A tyrosine sits on a strand near the C-terminus of our target, a helix-turn-helix domain-containing protein from Porphyromonas. Around it lies the binding site, made of that strand, the tail beyond it and side chains from nearby helices. The binder is a nanobody of 126 residues, and numbering runs sequentially along each chain, without an antibody scheme. All structures and effects on binding here are computed rather than measured, so they may be mistaken.

Target sequence: MTAQEIQQEIGRLREEQKITKYKVIKDGVMSSTTAITNFESGAQTAQITTIERYLDYLGYKLEVVPQ

Starting nanobody: DVQLVESGGGLVQAGGSLRVSCAASGRTDTIYMVGWFRQAPGKEREFVAAIRWNGDNTYYADSVKGRFTISRDSAKNTVYLQMNSLKPEDTAVYYCAAIIAGIKIRRKGGTPMDYWGQGTQVTVSS

The predicted pose of the binder on its target:
Amino acid sequence: MTAQEIQQEIGRLREEQKITKYKVIKDGVMSSTTAITNFESGAQTAQITTIERYLDYLGYKLEVVPQ
Amino acid sequence: DVQLVESGGGLVQAGGSLRVSCAASGRTDTIYMVGWFRQAPGKEREFVAAIRWNGDNTYYADSVKGRFTISRDSAKNTVYLQMNSLKPEDTAVYYCAAIIAGIKIRRKGGTPMDYWGQGTQVTVSS
């Protein structure tokens, strides 16, 4: 997966769990609805720590399986 | 994406042999490992055997060591499980599953397998 694909999948997983952008902000994961929208679009690569924090909040992790 | 299709299940007498196959299609160049799992009625799914997609490493559950052999035909993108000296307790639905190489999102506490077949029934009569 690319960074863009990871960020877009995070948005899908949030929606699947029925978690609003407001709740993400209230729980201290992201700073604003604009930040969430930009992040989930994948237009710009987010920092790995932001990706990991958001995934952790949703109950997921990144895993690397070598070739 | 990877698709897995098991075949070769059936009814066999105790002490007999059976070979099941797992045909992989789609993005098979991404496969790291293929494994066989089984689930008997009322039991949890359990590991049986695994093979590296691009290597010779094989792994077996203690309950099948010496009786089962996992192998691969790279030209056919197919993994085989040769099951010898079958016992009634080997009766189960047998599933193949694949681990894909790369960066992945995984549910915490979940299985490491990325793709699953639909399963094939193996029944060993006494």

In the starting model, the binder's CDR3 loop runs alongside the target strand, with Gly102, Lys104, Arg106 and Lys108 making backbone hydrogen bonds to target Val65, Glu63, Lys61 and Gly59, respectively. Binder Ile105, Arg107 and Lys108 meet that tyrosine, Tyr60, while Tyr32 of CDR1 lies by the target's tail. Each design is made from the best one so far, called the reference, and compared with it. We begin with the starting nanobody in that role.

What happens when p.Gly102Ile puts a branched side chain into CDR3?

Result: Predicted affinity is far lower. Gly102 bonds through its backbone to target Val65, whereas the isoleucine design cannot be placed reliably on the target. Perhaps there is no room for a side chain, or the loop needs backbone angles that favor glycine.

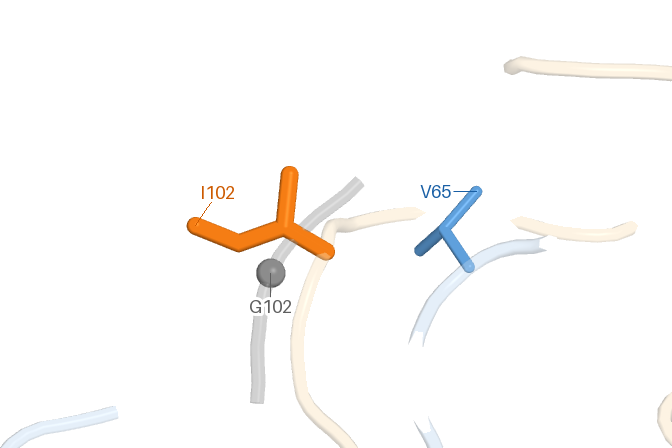
Binder p.Gly102Ile beside target Val65, with the old side chain gray, the new one orange and target residues blue, as in all close-ups. These views use one predicted model apiece and draw its polar contacts as dashes; the description keeps to bonds found in a majority of the models.

How do p.Arg107Gln and p.Lys108Arg fare together?

Result: Predicted affinity is about the same, and the reference stays. Gln107 still leans on target Tyr60 but lacks arginine's hydrogen bond to it. Arg108 preserves the salt bridge to target Asp56 and the backbone bond to Gly59, while binder Arg106 gains contact with target Lys61. Either positive side chain seems acceptable at 108.

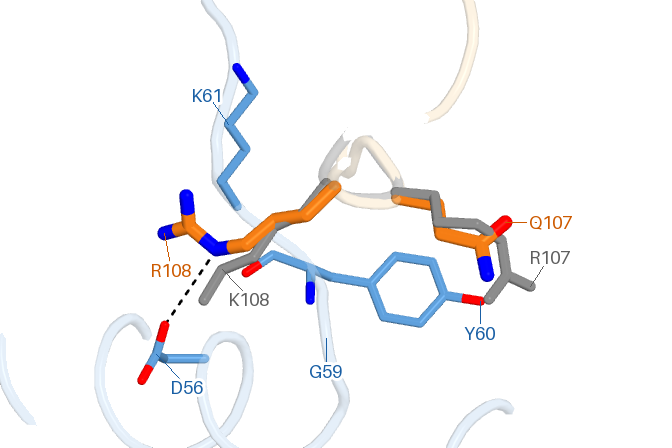
Binder p.Arg107Gln and p.Lys108Arg with target Asp56, Gly59, Tyr60 and Lys61.

What does an aromatic ring do, introduced by p.Ile105Phe?

Result: The design is expected to bind about as well as the reference. Ile105 nestles among target Met1, Ile6, Glu9, Leu55 and Tyr60, a largely hydrophobic pocket. Phenylalanine touches all of these and reaches Leu13 too, and binder Lys108 adds a hydrogen bond to the backbone of target Asp56. The extra contacts bring no clear advantage, so isoleucine remains.

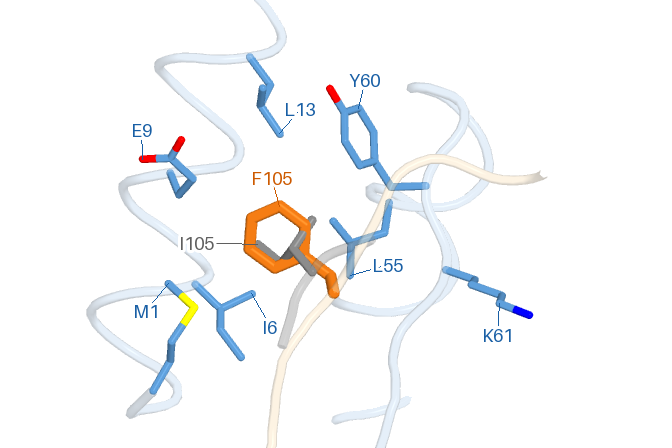
Binder p.Ile105Phe among target Met1, Ile6, Glu9, Leu13, Leu55 and Tyr60.

What if p.Tyr32Trp in CDR1 is paired with p.Lys108Met?

Result: This is expected to be a weaker binder. Tyr32 rests against target Val65 and Pro66; tryptophan touches Val65 and Gln67 and hydrogen-bonds to the Pro66 backbone. Met108 keeps lysine's neighbors and backbone bond but, being uncharged, forfeits the salt bridge to target Asp56. That loss is a plausible cause, although the tryptophan could also be responsible.

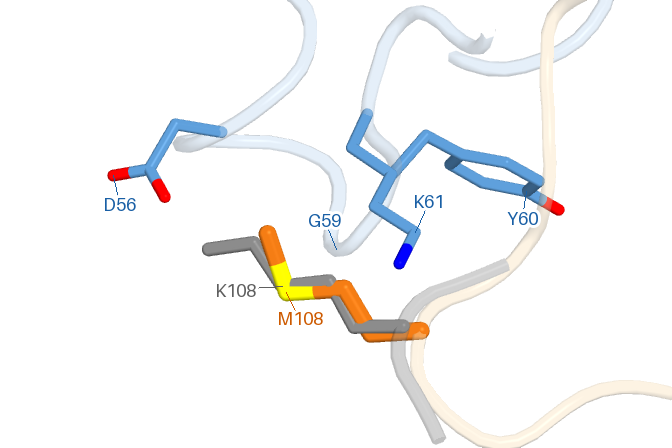
Binder p.Lys108Met with target Asp56, Gly59, Tyr60 and Lys61.

What follows from replacing two lysines, with p.Lys104Tyr and p.Lys108Thr?

Result: Predicted affinity falls sharply, and no dependable bound structure emerges. In the reference, Lys104 pairs with the backbone of target Glu63 and lies against Val65, while Lys108 meets the charge of target Asp56. Removing positive charges near these acidic residues may hurt, as may the altered shapes, but we cannot divide the blame.

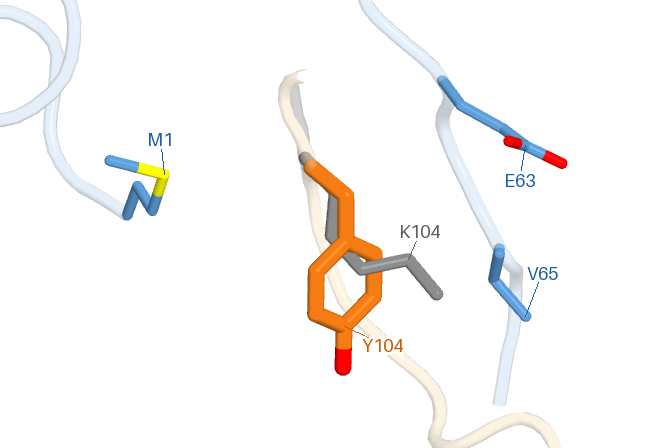
Binder p.Lys104Tyr with target Met1, Glu63 and Val65.

How does a larger hydrophobic residue behave in p.Ile99Phe?

Result: Predicted affinity is lower. Both side chains touch target Val65, but with phenylalanine present, binder Lys104 leaves Val65 and forms a salt bridge with target Glu63. The ring may crowd the small patch around the valine. Notice that a new salt bridge does not guarantee a better design.

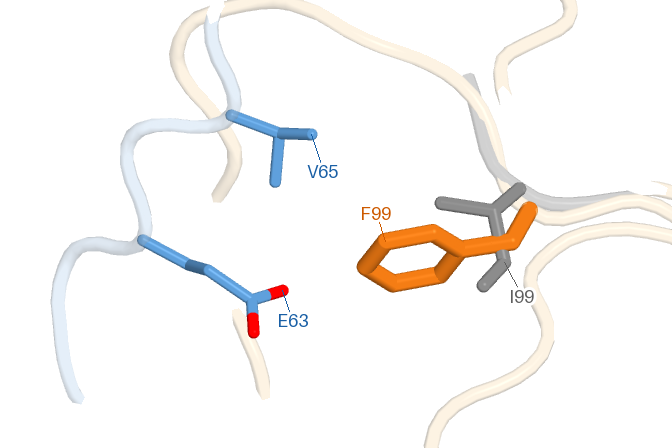
Binder p.Ile99Phe with target Glu63 and Val65.

And what of a flat, aromatic side chain at 102, p.Gly102Tyr?

Result: A much weaker binder is expected. Glycine's backbone bond to target Val65 gives way to a complex too uncertain to read contacts from. Tyrosine and isoleucine differ greatly in shape, which suggests that the trouble lies in losing glycine.

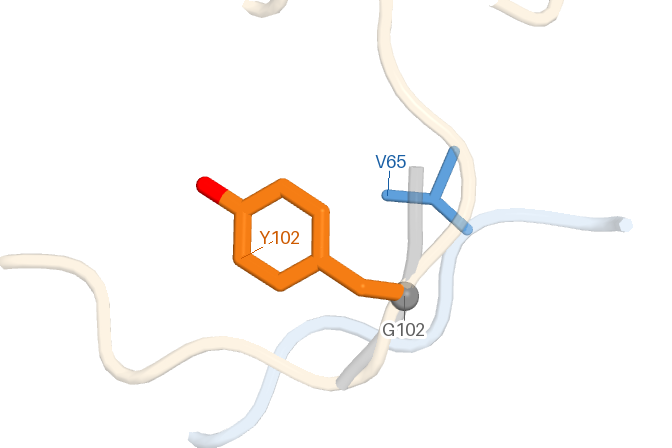
Binder p.Gly102Tyr next to target Val65.

Suppose p.Ile99Val trims a carbon from the side chain: what then?

Result: Predicted affinity is essentially unchanged. Valine reaches target Val65 just as isoleucine does. Elsewhere, binder Arg106 gains contact with target Lys61, binder Ile103 loses its backbone bond to target Met1, and binder Lys104 slips off Val65. These shifts are apparently minor or cancel out, and the substitution is not kept.

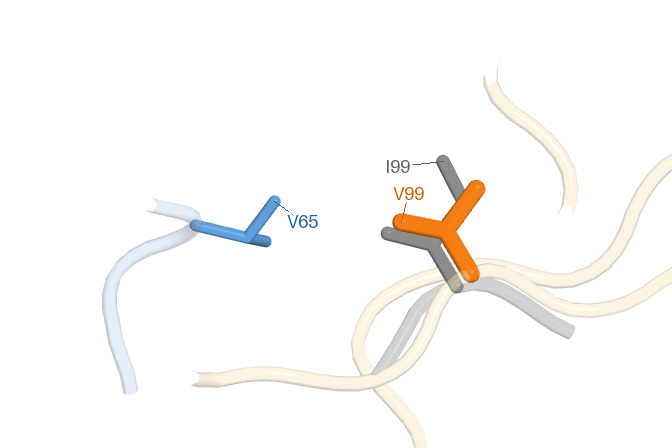
Binder p.Ile99Val next to target Val65.

What comes of exchanging one positive residue for another, p.Arg107Lys?

Result: There is no appreciable change in predicted affinity. Lysine lies against target Tyr60 without making arginine's hydrogen bond. As in the glutamine design, that bond appears to contribute little.

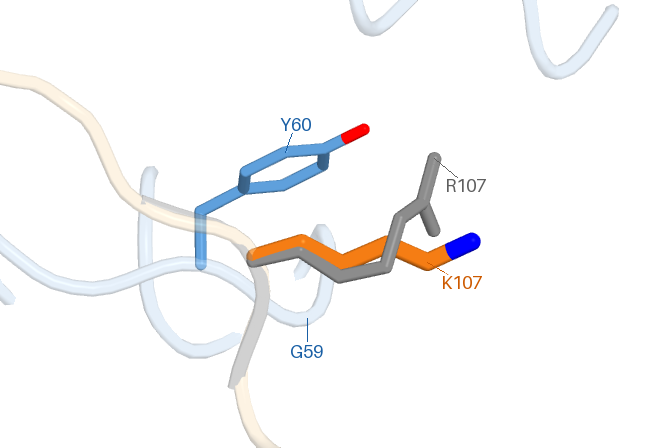
Binder p.Arg107Lys with target Gly59 and Tyr60.

How does the nanobody respond to two aromatic residues, p.Gly102Trp and p.Lys108Phe?

Result: It is expected to be a far weaker binder. The old residues make backbone bonds to target Val65 and Gly59, plus the salt bridge to Asp56; the new design has no trustworthy placement. Judging by earlier designs, losing glycine could suffice, so we learn little about phenylalanine at 108.

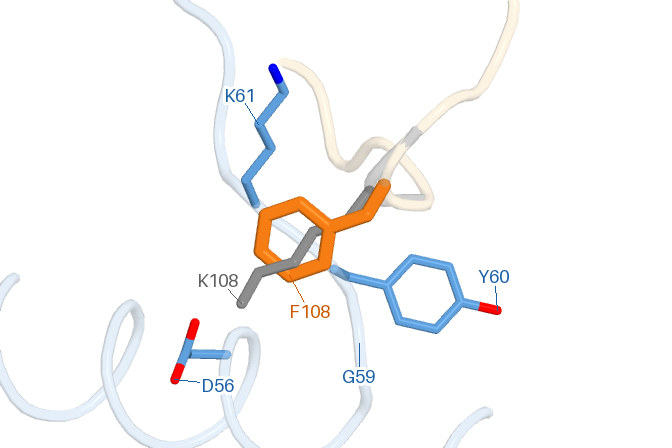
Binder p.Lys108Phe with target Asp56, Gly59, Tyr60 and Lys61.

What about a smaller, polar residue at 102, p.Gly102Thr?

Result: Again predicted affinity is much lower. The model settles on no convincing complex, so the backbone bond to target Val65 cannot be confirmed. Even a modest side chain seems to disturb this stretch of the loop, whether through crowding or restricted backbone angles.

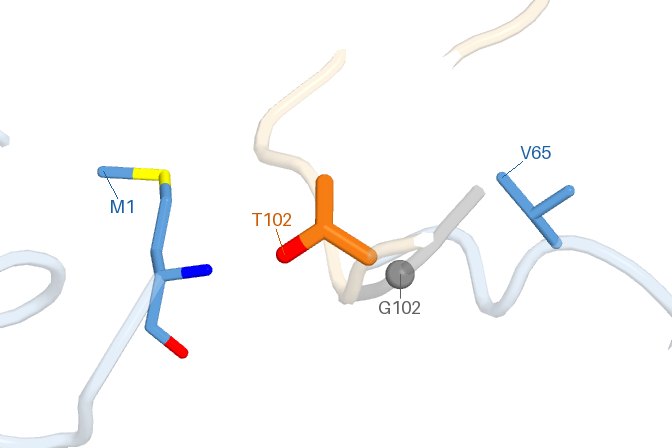
Binder p.Gly102Thr with target Met1 and Val65.

What do p.Ala101Pro and p.Lys104Thr do, on either side of the glycine?

Result: Together they give a far lower predicted affinity. In the reference, Ala101 touches target Gln67, and Lys104 engages target Glu63 and Val65. The new complex is too uncertain to show what replaces those contacts. Proline constrains the backbone and threonine removes a long, charged side chain, and this design alone cannot separate their effects.

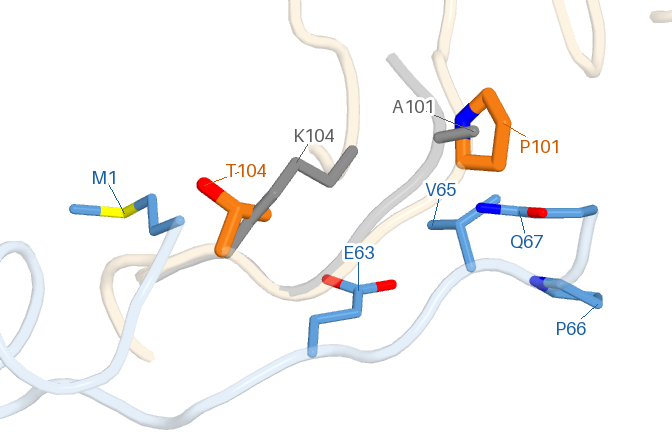
Binder p.Ala101Pro and p.Lys104Thr with target Glu63, Val65, Pro66 and Gln67.

What happens when p.Arg107Val takes away both length and charge?

Result: Predicted affinity holds roughly steady. Valine gives up the hydrogen bond to target Tyr60 yet still touches that residue, and binder Lys108 picks up contact with target Lys61. Every residue tried at 107 maintains contact with the tyrosine, which may be all that is needed. The starting nanobody is still the reference.

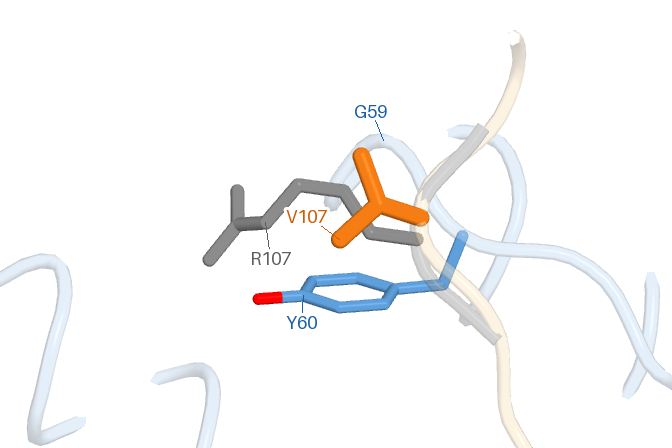
Binder p.Arg107Val with target Gly59 and Tyr60.

What does p.Ala101Pro do on its own?

Result: This design is expected to be a stronger binder, and it becomes the reference. Where alanine touches only target Gln67, proline meets Pro66 as well. Binder Arg106 gains contact with target Lys61, although binder Ile103 loses its backbone bond to target Met1. The ring may both fit the target's tail and steady the loop. We can now infer that p.Lys104Thr is the damaging member of the earlier pair, at least alongside proline.

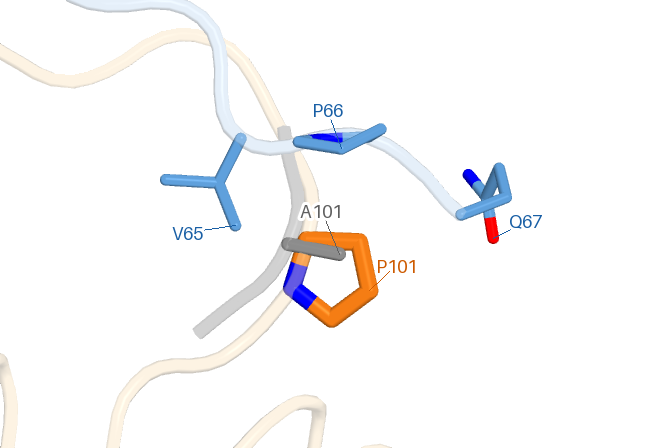
Binder p.Ala101Pro with target Val65, Pro66 and Gln67.

With Pro101 in place, what is the effect of p.Tyr32Arg and p.Ile99Leu?

Result: Predicted affinity is higher, and both substitutions join Pro101 in the new reference. Before the change, Tyr32 lies against target Val65, Pro66 and Gln67. Arginine stays against Pro66 and hydrogen-bonds to the backbone of Pro66 and Gln67, whose oxygens suit its donor groups. Leu99 touches target Val65 as isoleucine does. The new bonds are an attractive explanation, but neither substitution is tested alone.

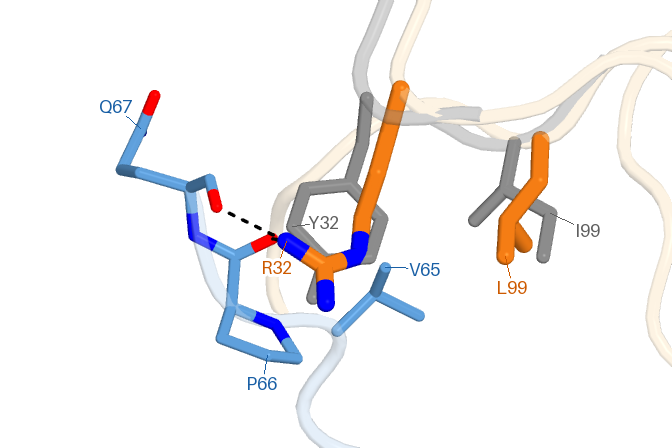
Binder p.Tyr32Arg and p.Ile99Leu with target Val65, Pro66 and Gln67.

How does the same isomer exchange play out next door, as p.Ile100Leu?

Result: Expected binding is much the same, so Ile100 stays. Either residue only grazes target Val65, which probably explains why moving the branch matters so little.

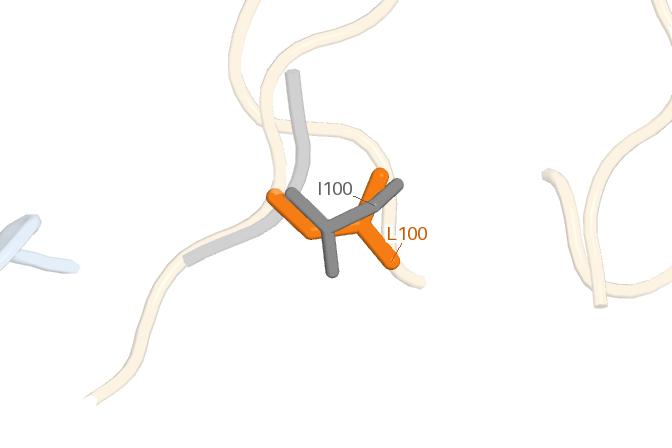
Binder p.Ile100Leu, with no target residue near enough to be drawn.

What if p.Ile105Asn places an amide in the pocket?

Result: Predicted affinity drops steeply. Of isoleucine's contacts with target Met1, Ile6, Glu9, Leu55 and Tyr60, asparagine retains only Leu55. It probably leaves the pocket underfilled, and burying a polar group without a partner is generally costly.

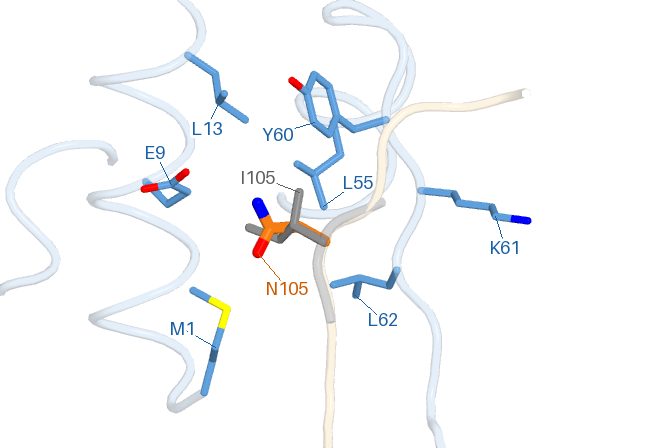
Binder p.Ile105Asn among target Met1, Glu9, Leu13, Leu55 and Tyr60.

And if p.Ile105Tyr offers that pocket a ring bearing a hydroxyl?

Result: The design is expected to be a much weaker binder. Tyrosine keeps isoleucine's neighbors, adds target Leu13 and hydrogen-bonds to target Glu9 and Arg12. Binder Ile103 regains its backbone bond to target Met1, while binder Arg32 loses its bond to target Gln67. These contacts do not explain so large a decline. Since phenylalanine is tolerated, albeit in an earlier reference, the hydroxyl may cost more to accommodate than its bonds repay.

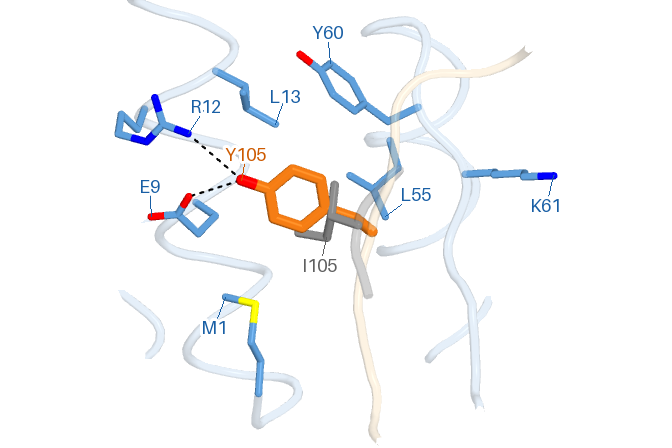
Binder p.Ile105Tyr among target Met1, Glu9, Arg12, Leu13, Leu55 and Tyr60.

Where does combining p.Thr30Ser in CDR1 with p.Arg106Val lead?

Result: Predicted affinity is lower, and the reference stands. Neither residue at 30 has a lasting contact with the target. Val106 keeps the backbone bond to target Lys61 but loses arginine's packing against Lys61 and Glu63, along with the Glu63 salt bridge; binder Pro112 now touches that glutamate. The change at 106 is the likelier cause, though it is not isolated.

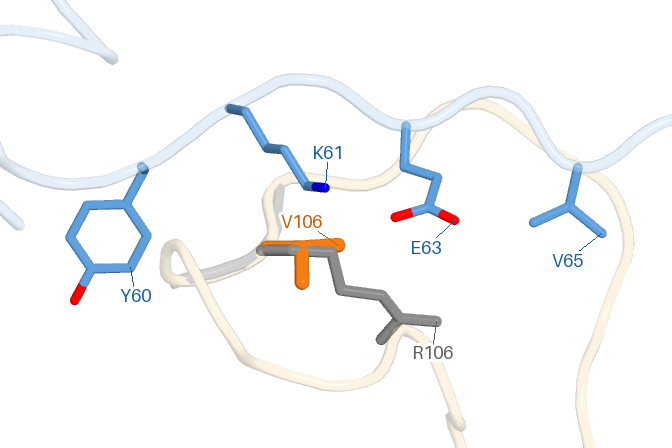
Binder p.Arg106Val with target Tyr60, Lys61, Glu63 and Val65.

The best design overall therefore carries p.Tyr32Arg, p.Ile99Leu and p.Ala101Pro. It is expected to be a far stronger binder than the starting nanobody, and its interface is modelled with moderate confidence.

Final nanobody: DVQLVESGGGLVQAGGSLRVSCAASGRTDTIRMVGWFRQAPGKEREFVAAIRWNGDNTYYADSVKGRFTISRDSAKNTVYLQMNSLKPEDTAVYYCAALIPGIKIRRKGGTPMDYWGQGTQVTVSS

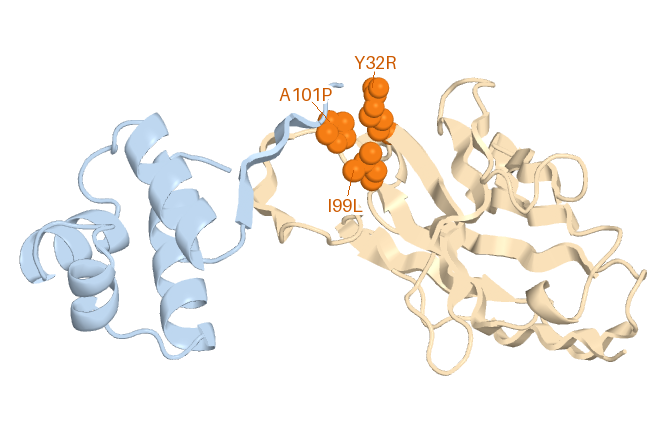
The whole final complex, with the target pale blue, the binder pale orange and the side chains that differ from the start as orange spheres.

So what does this target want from a binder? The predictions favor a CDR3 that pairs with the target strand through the backbones of residues 102, 104, 106 and 108. They favor glycine at 102, where every replacement tried fares badly, and a nonpolar side chain, isoleucine or phenylalanine, at 105 to fill the pocket beside target Tyr60. Long, positive side chains appear preferable at 104 and 106 near target Glu63, and at 108 facing target Asp56, although that evidence comes largely from paired substitutions.

At the target's tail, the models prefer binder Pro101, together with the combination of Arg32 to bond with the backbone and Leu99 to cover target Val65. Binder position 107 accepts varied side chains, and 100 takes isoleucine or leucine. On these predictions, the things to avoid are a side chain at 102, a polar group at 105, a bulky ring at 99, and neutral replacements at 104, 106 and 108.